Client: What surface of the target does this binder cover?

Consultant: The target is a KAP NTPase domain-containing protein from Candidatus Nitrosopelagicus sp. The 89-residue minibinder lies along one of its strands, covering neighbouring loops and part of a helix. All structures and outcomes here are computed predictions about the interface, not measurements.

Client: Here is the target sequence: MKHMDVGIFNIKTLAAHVSNHIPTNKPYLIGIDGLAGSGKTTFLTKLIQVLENENLKVTVISMDRSFWKKIRTEACRESRFDSERDSVGEDYDWRRLKLEVLVPLREGKTPVGLPRGQVLVVEGCFSLRNELQEFYKLKIFTDVPRDMALIRAVDRDGEEERYWYENYWRQEENLYIRTHDPMQRAELVIDGCREIANDEVHLKLTTAFSRQLTAAADA

And the starting binder: MSDSYIKETKDEVVVVLGDLEIVIEKDKELEEGILAKTVTIKNPDGSIKELKNRIVQLEPKKDYVWLTLFDLETGYRGIALLVKKEVKQ

Co-folded model of the target and the binder:
Amino acid sequence: MKHMDVGIFNIKTLAAHVSNHIPTNKPYLIGIDGLAGSGKTTFLTKLIQVLENENLKVTVISMDRSFWKKIRTEACRESRFDSERDSVGEDYDWRRLKLEVLVPLREGKTPVGLPRGQVLVVEGCFSLRNELQEFYKLKIFTDVPRDMALIRAVDRDGEEERYWYENYWRQEENLYIRTHDPMQRAELVIDGCREIANDEVHLKLTTAFSRQLTAAADA
Amino acid sequence: MSDSYIKETKDEVVVVLGDLEIVIEKDKELEEGILAKTVTIKNPDGSIKELKNRIVQLEPKKDYVWLTLFDLETGYRGIALLVKKEVKQ
């Protein structure tokens, strides 16, 4: 039996990297993607802590909380069972995120309703979609097996949500992974099955960036 | 440590996030959240935006609160803000 030795990085090393690469006149922009139940929030919470310990002002935008189209979502769910659906991830207004937040930030402007700061994190499923990837200075994906993600999501949101996870969101997520390939786009791919203990984050895949983080810690 | 706070009183919620300030004047509490009479946003550039027809949702976490503004006219949510739970009064 062959064991995969994927790797570990210290999240404080990532925070130091970010602190040393803050762009002039705009925030360091991080995208964190992963399926529902993949551990995005756990990783995000720890990342915020270590960034703030570097005295960085961090703003967090949640796709789930910010851009969910409640009325449109209900209509989209109904048409999901029809052949009229045009694109994946349209339950979240990614176009508004792009136009109201990401484009202004790239232009050195502060979007309405957001503070100025040194780091801005966009967190949520679909946040690394093809149309948004160019805006992020760092792209992170948290990964777990789909069945584990489902169990965690249902445990979090209640058994009454299982039908929608099994019959709508799982299909949306599968299509998203197949058509946008967000894990290939990410500079860090995190194993969401593993706990973050002693500031150590387990990798799902090694990347050029993850090797850079490991090398920086050894120096 | 005072760059960010949220303070809730009987009549209002005040959120400060660095150079952003949001003042929410309460109308009444609903199951879904706080129905606001007005939401006044003072942006970092000094501009002021007043919003109507919002439900304010506060979702507490261990050290932070998520603040979300739900737009009753469009049915969409505004940008959710993560705010430290430092605050009393």

Is the L82K variant worth pursuing for predicted binding?

Consultant: No, it is predicted to bind worse. Binder Leu82, on strand 9, rests against target Val60. Lysine loses that contact and only grazes target Ile48, suggesting that a charged side chain suits this nonpolar patch poorly.

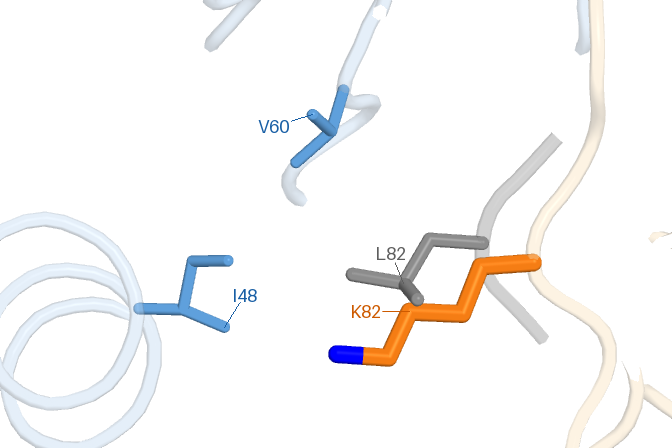
L82K beside target Ile48 and Val60, with the old side chain gray, the new one orange and target residues blue. Dashes in these pictures mark polar contacts in a single prediction; the discussion ignores those that don't recur across predictions.

Client: Could L82Y give the binder a tighter modelled hold?

Consultant: No, a looser hold is predicted. Tyrosine keeps target Val60 and adds Ile48, so extra contact alone isn't enough. Its rigid ring may fit less well than leucine.

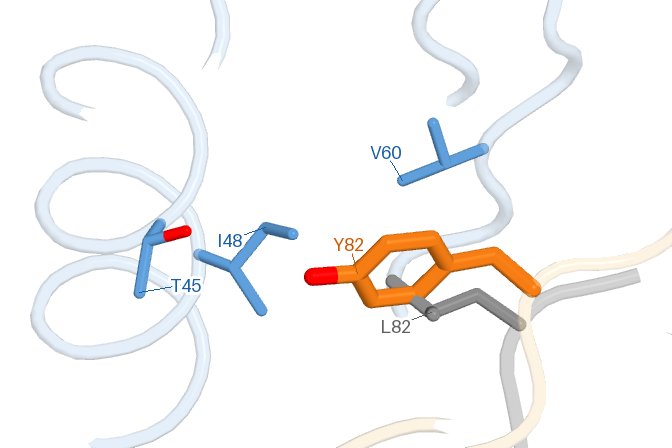
L82Y with target Thr45, Ile48 and Val60.

Client: Is D19Q+L20T expected to out-bind the running best?

Consultant: No, it is predicted to fall far short. Binder Asp19, in a loop, makes a salt bridge and a hydrogen bond with target Arg116, while Leu20 on strand 3 lies against target Gly113, Leu114 and Pro115. The variant cannot be placed reliably. Losing the charge, the nonpolar bulk or both could be responsible.

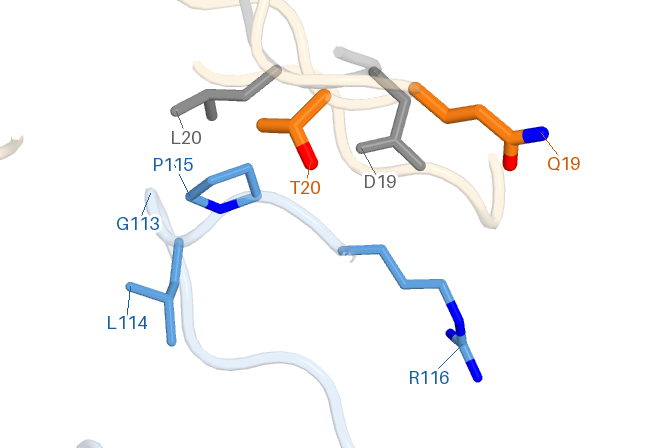
D19Q+L20T with target Gly113, Leu114, Pro115 and Arg116.

Client: Do the predictions make L82V worth pursuing?

Consultant: No, its computed binding is far worse. Valine still meets target Val60, so the contacts don't explain the drop. Its shorter reach and branching near the backbone may matter.

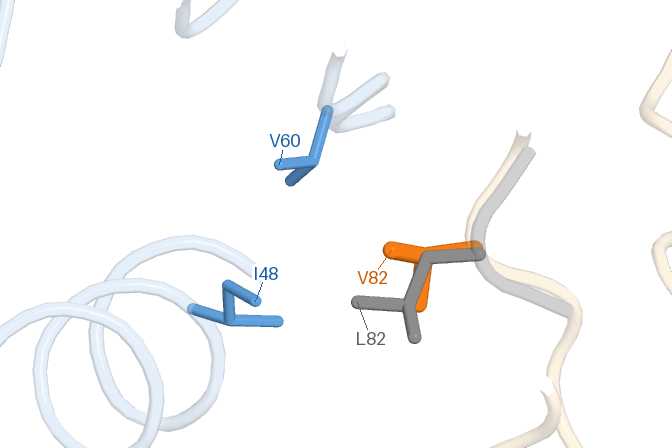
L82V near target Ile48 and Val60.

Client: Could L20M+I79M tighten the predicted hold?

Consultant: No, a much looser hold is expected. Binder Leu20 and loop residue Ile79 both touch target Leu114, and Ile79 also meets target Ile61. The variant's placement is uncertain, leaving its contacts unknown. Methionine is nonpolar too, so shape probably matters at one or both positions.

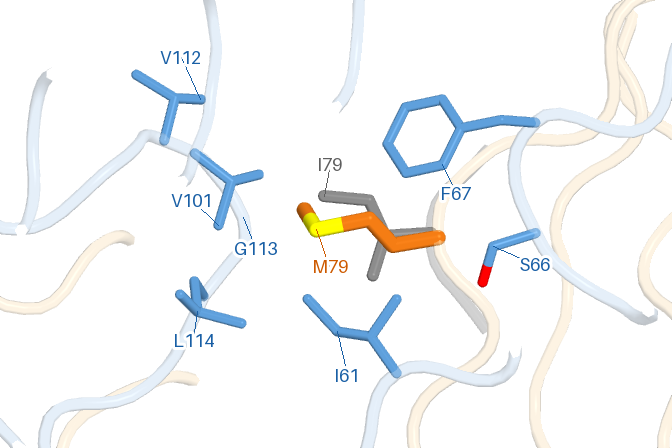
I79M among target Ile61, Phe67, Val101 and Leu114.

Client: Can L82A out-bind the running best in the model?

Consultant: No, it is predicted to fall short. Alanine only brushes target Val60, and is probably too small to fill leucine's space.

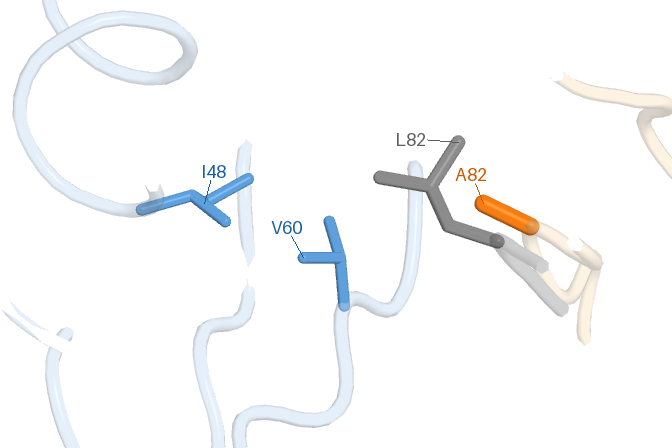
L82A with target Ile48 and Val60.

Client: Is L20H+W66E worth pursuing for predicted binding?

Consultant: No, it is expected to bind far worse, and no dependable bound arrangement emerges. Binder Trp66, on strand 7, normally covers target Val60, Ser62 and Arg65, while binder Leu20 covers the target's Pro115 loop. Polar replacements plausibly spoil this packing, though their effects can't be separated.

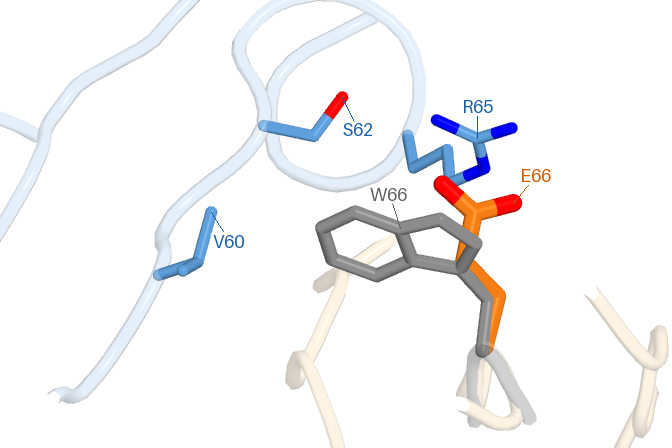
W66E, with the variant laid onto the earlier design's pose, beside target Val60, Ser62 and Arg65.

Client: Could W66Y give a tighter computed hold?

Consultant: No, the computed hold is looser. Tyrosine retains target Ser62 and Arg65 but loses Val60. Although binder Ile79 picks up target Val101, tryptophan's larger ring system seems better at spanning this surface.

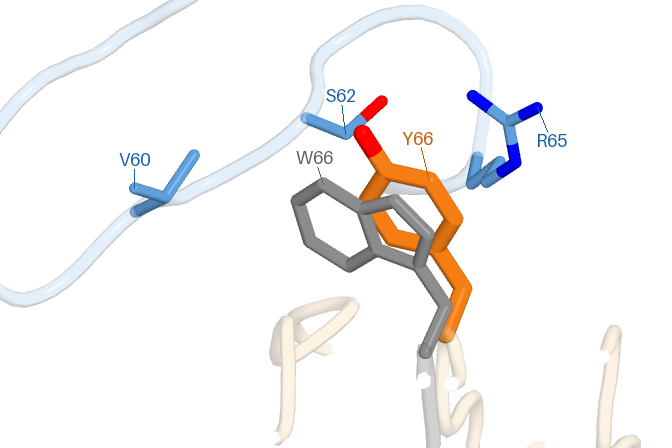
W66Y with target Val60, Ser62 and Arg65.

Client: Can Y76E out-bind the running best in the predictions?

Consultant: Yes, it is predicted to, and it becomes the running best. Binder Tyr76, on strand 8, leans on target Lys69. Glutamate sits near target Asp93, a like charge, which doesn't explain a gain. The target's positive Lys69 and Arg96 nearby may compensate.

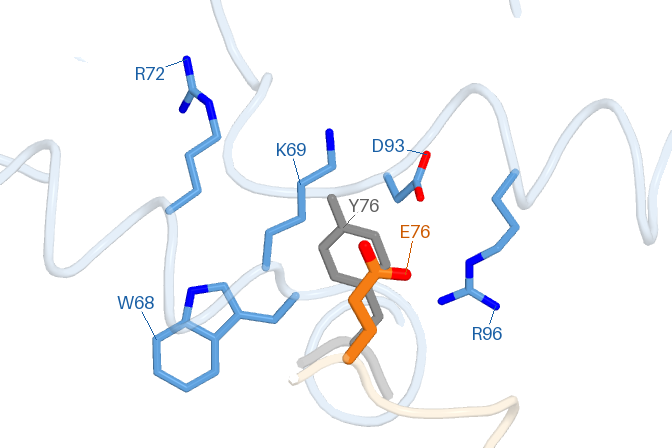
Y76E among target Trp68, Lys69, Arg72, Asp93 and Arg96.

Client: With Y76E carried forward, do the predictions make K49M+W66Q worth pursuing?

Consultant: No, modelled binding is worse. On binder strand 5, Met49 settles against target Val112, which lysine only skims. Binder Gln66 hydrogen-bonds to target Ser62 and keeps Arg65, but loses Val60. That echoes W66Y, although this round isolates neither mutation.

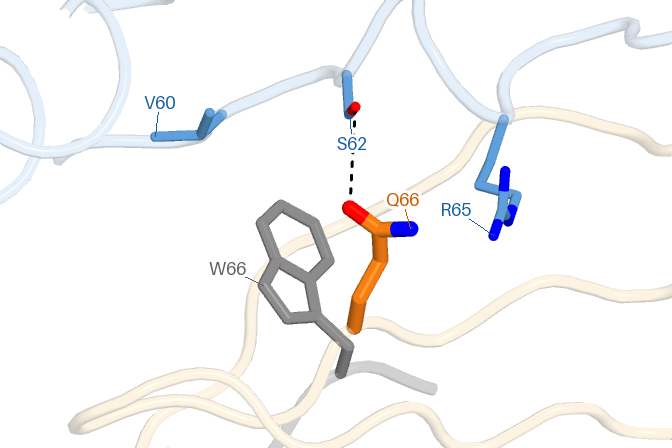
W66Q beside target Val60, Ser62 and Arg65.

Client: Could G78H+L82Y tighten the modelled hold?

Consultant: No, a far looser hold is predicted. Binder Gly78, in a loop, lightly touches target Arg65 and Ser66; histidine does likewise and grazes Arg96. Binder Tyr82 again meets target Ile48 and Val60. L82Y alone costs less on the starting design, so histidine may add harm, perhaps by straining the loop.

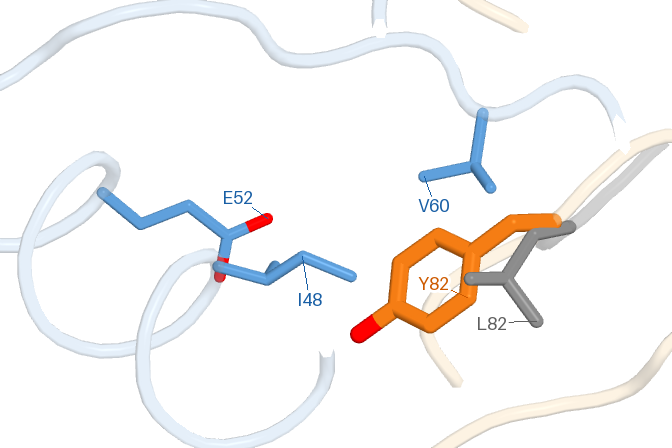
L82Y with target Ile48, Glu52 and Val60.

Client: Is D63E expected to out-bind the running best?

Consultant: Yes, by a large predicted margin, so it is kept. Binder Asp63, in a loop, has no consistent target contact, and the longer glutamate only just reaches target Thr45. Elsewhere, binder Met1 gains packing against target Ile48 and Glu52, plus a backbone hydrogen bond to Glu52, while binder Arg77 loses one to target Arg96. The local contact explains little, so the benefit may be indirect.

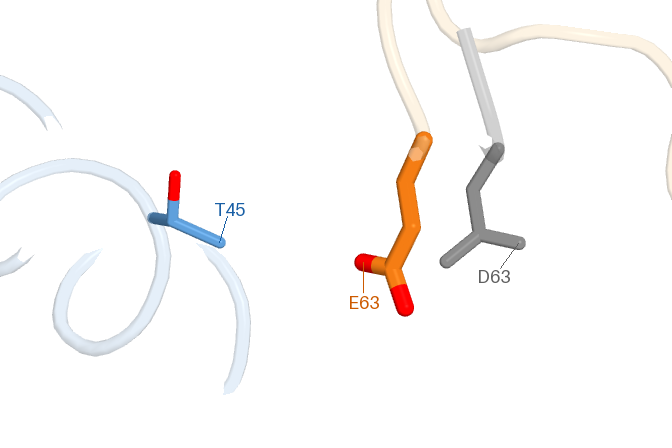
D63E near target Thr45.

Client: On top of D63E+Y76E, is L82V worth pursuing for predicted binding?

Consultant: No, it is again predicted to bind far worse. Here binder Leu82 both packs against target Val60 and shares a backbone hydrogen bond with it. Valine keeps only the packing, and binder Met1 loses its new contacts. The shorter side chain may shift how the strand sits.

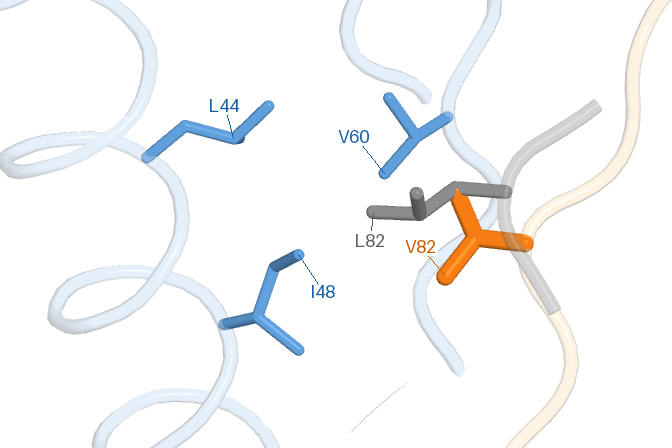
L82V with target Leu44, Ile48 and Val60.

Client: Could L82M give a tighter predicted hold?

Consultant: No, the modelled hold loosens. Methionine reaches target Ile48 and Val60 but lacks leucine's backbone bond. Binder Phe70 and Glu76 also lose their packing against target Lys70 and Lys69, respectively. Leucine's shape, beyond its greasiness, seems to help seat the binder.

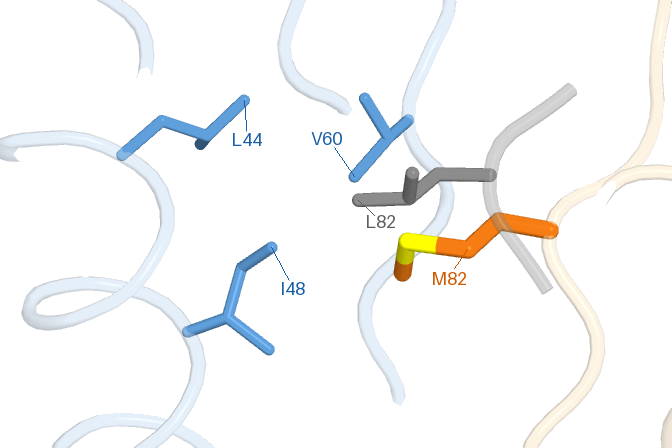
L82M beside target Leu44, Ile48 and Val60.

Client: Can N53G+R77T out-bind the running best in the model?

Consultant: Yes, it is predicted to, and both mutations are kept. Binder loop position 53 makes no lasting target contact before or after. On strand 8, binder Arg77 already pairs its backbone with target Phe67 and Trp68, rests on Trp68 and hydrogen-bonds to the target's Arg65 backbone. Threonine keeps all this and adds side-chain hydrogen bonds to the Phe67 and Trp68 backbone. A short hydroxyl side chain plausibly suits such close quarters, but N53G may contribute too.

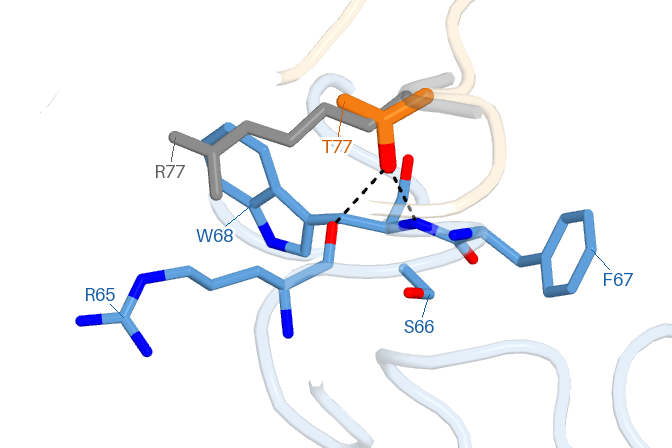
R77T with target Arg65, Ser66, Phe67 and Trp68.

Client: Do the predictions make G78Y worth pursuing?

Consultant: No, computed binding is far worse. Binder Gly78 now shares a backbone hydrogen bond with target Phe67, which tyrosine trades for one to target Arg96. Binder Glu76 also loses its salt bridge with target Arg96 and its contact with Lys69. A bulky ring probably disturbs the loop's close approach, as histidine may also do.

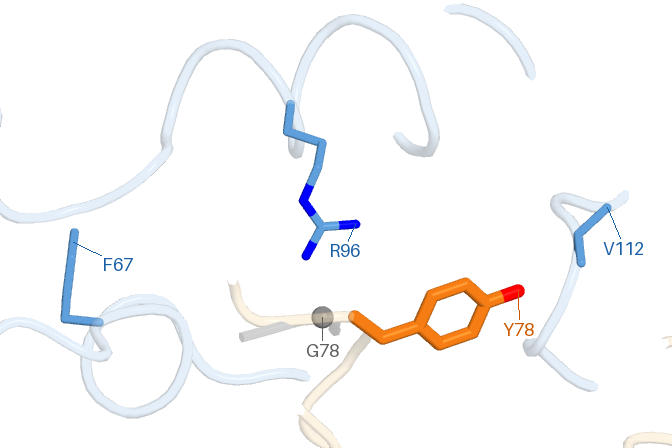
G78Y among target Phe67, Arg96 and Val112.

Client: Could K49Y+L81F tighten the computed hold?

Consultant: No, the predicted hold stays similar, so neither is kept. Binder Tyr49 packs against target Val112, and Phe81, on strand 9, against target Thr59, Ile61, Leu114 and Pro115, where the old residues make only glancing contacts. But binder Pro44 and Ile79 lose target Leu114, so gains and losses may cancel.

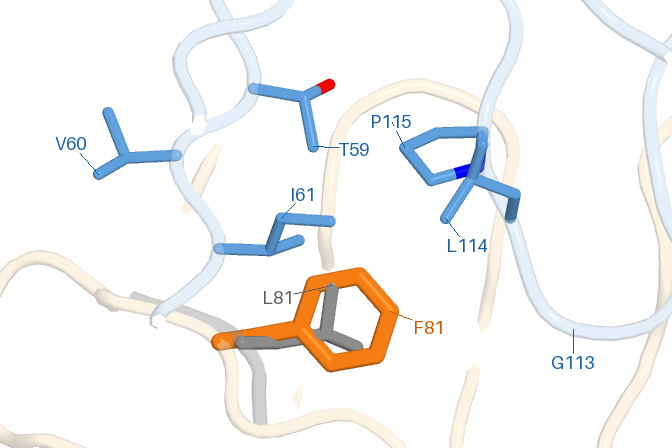
L81F with target Thr59, Ile61, Leu114 and Pro115.

Client: Which design is best overall?

Consultant: The one carrying N53G+D63E+Y76E+R77T. It is predicted to bind far better than the start, with a confidently modelled interface.

Its sequence is: MSDSYIKETKDEVVVVLGDLEIVIEKDKELEEGILAKTVTIKNPDGSIKELKGRIVQLEPKKEYVWLTLFDLETGETGIALLVKKEVKQ

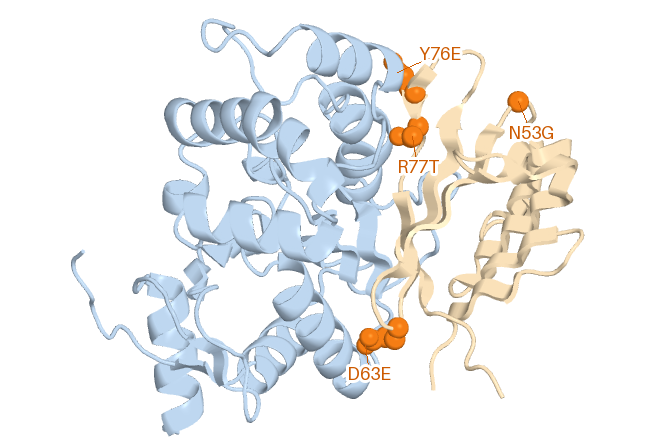
The final complex, with the target pale blue, the binder pale orange and side chains that differ from the start as orange spheres.

Client: What does this target want from a binder?

Consultant: The predictions favor close backbone pairing, with binder residues between Gly75 and Leu82 bonding to target Val60, Ser62, Phe67, Trp68 and Lys70. Within that stretch they favor glycine at 78 and leucine at 82, ahead of every replacement tried, with the binder's broad Trp66 alongside. They also support keeping binder Leu20 and Ile79 against target Leu114, and binder Asp19 opposite target Arg116, though that evidence comes from paired mutations.

Among polar side chains, they favor glutamate at binder positions 63 and 76, for reasons the contacts only partly reveal, and threonine at 77, seen only together with Gly53. They argue against rings at 78, smaller side chains at 66, and extra packing that comes at the cost of existing contacts or backbone hydrogen bonds.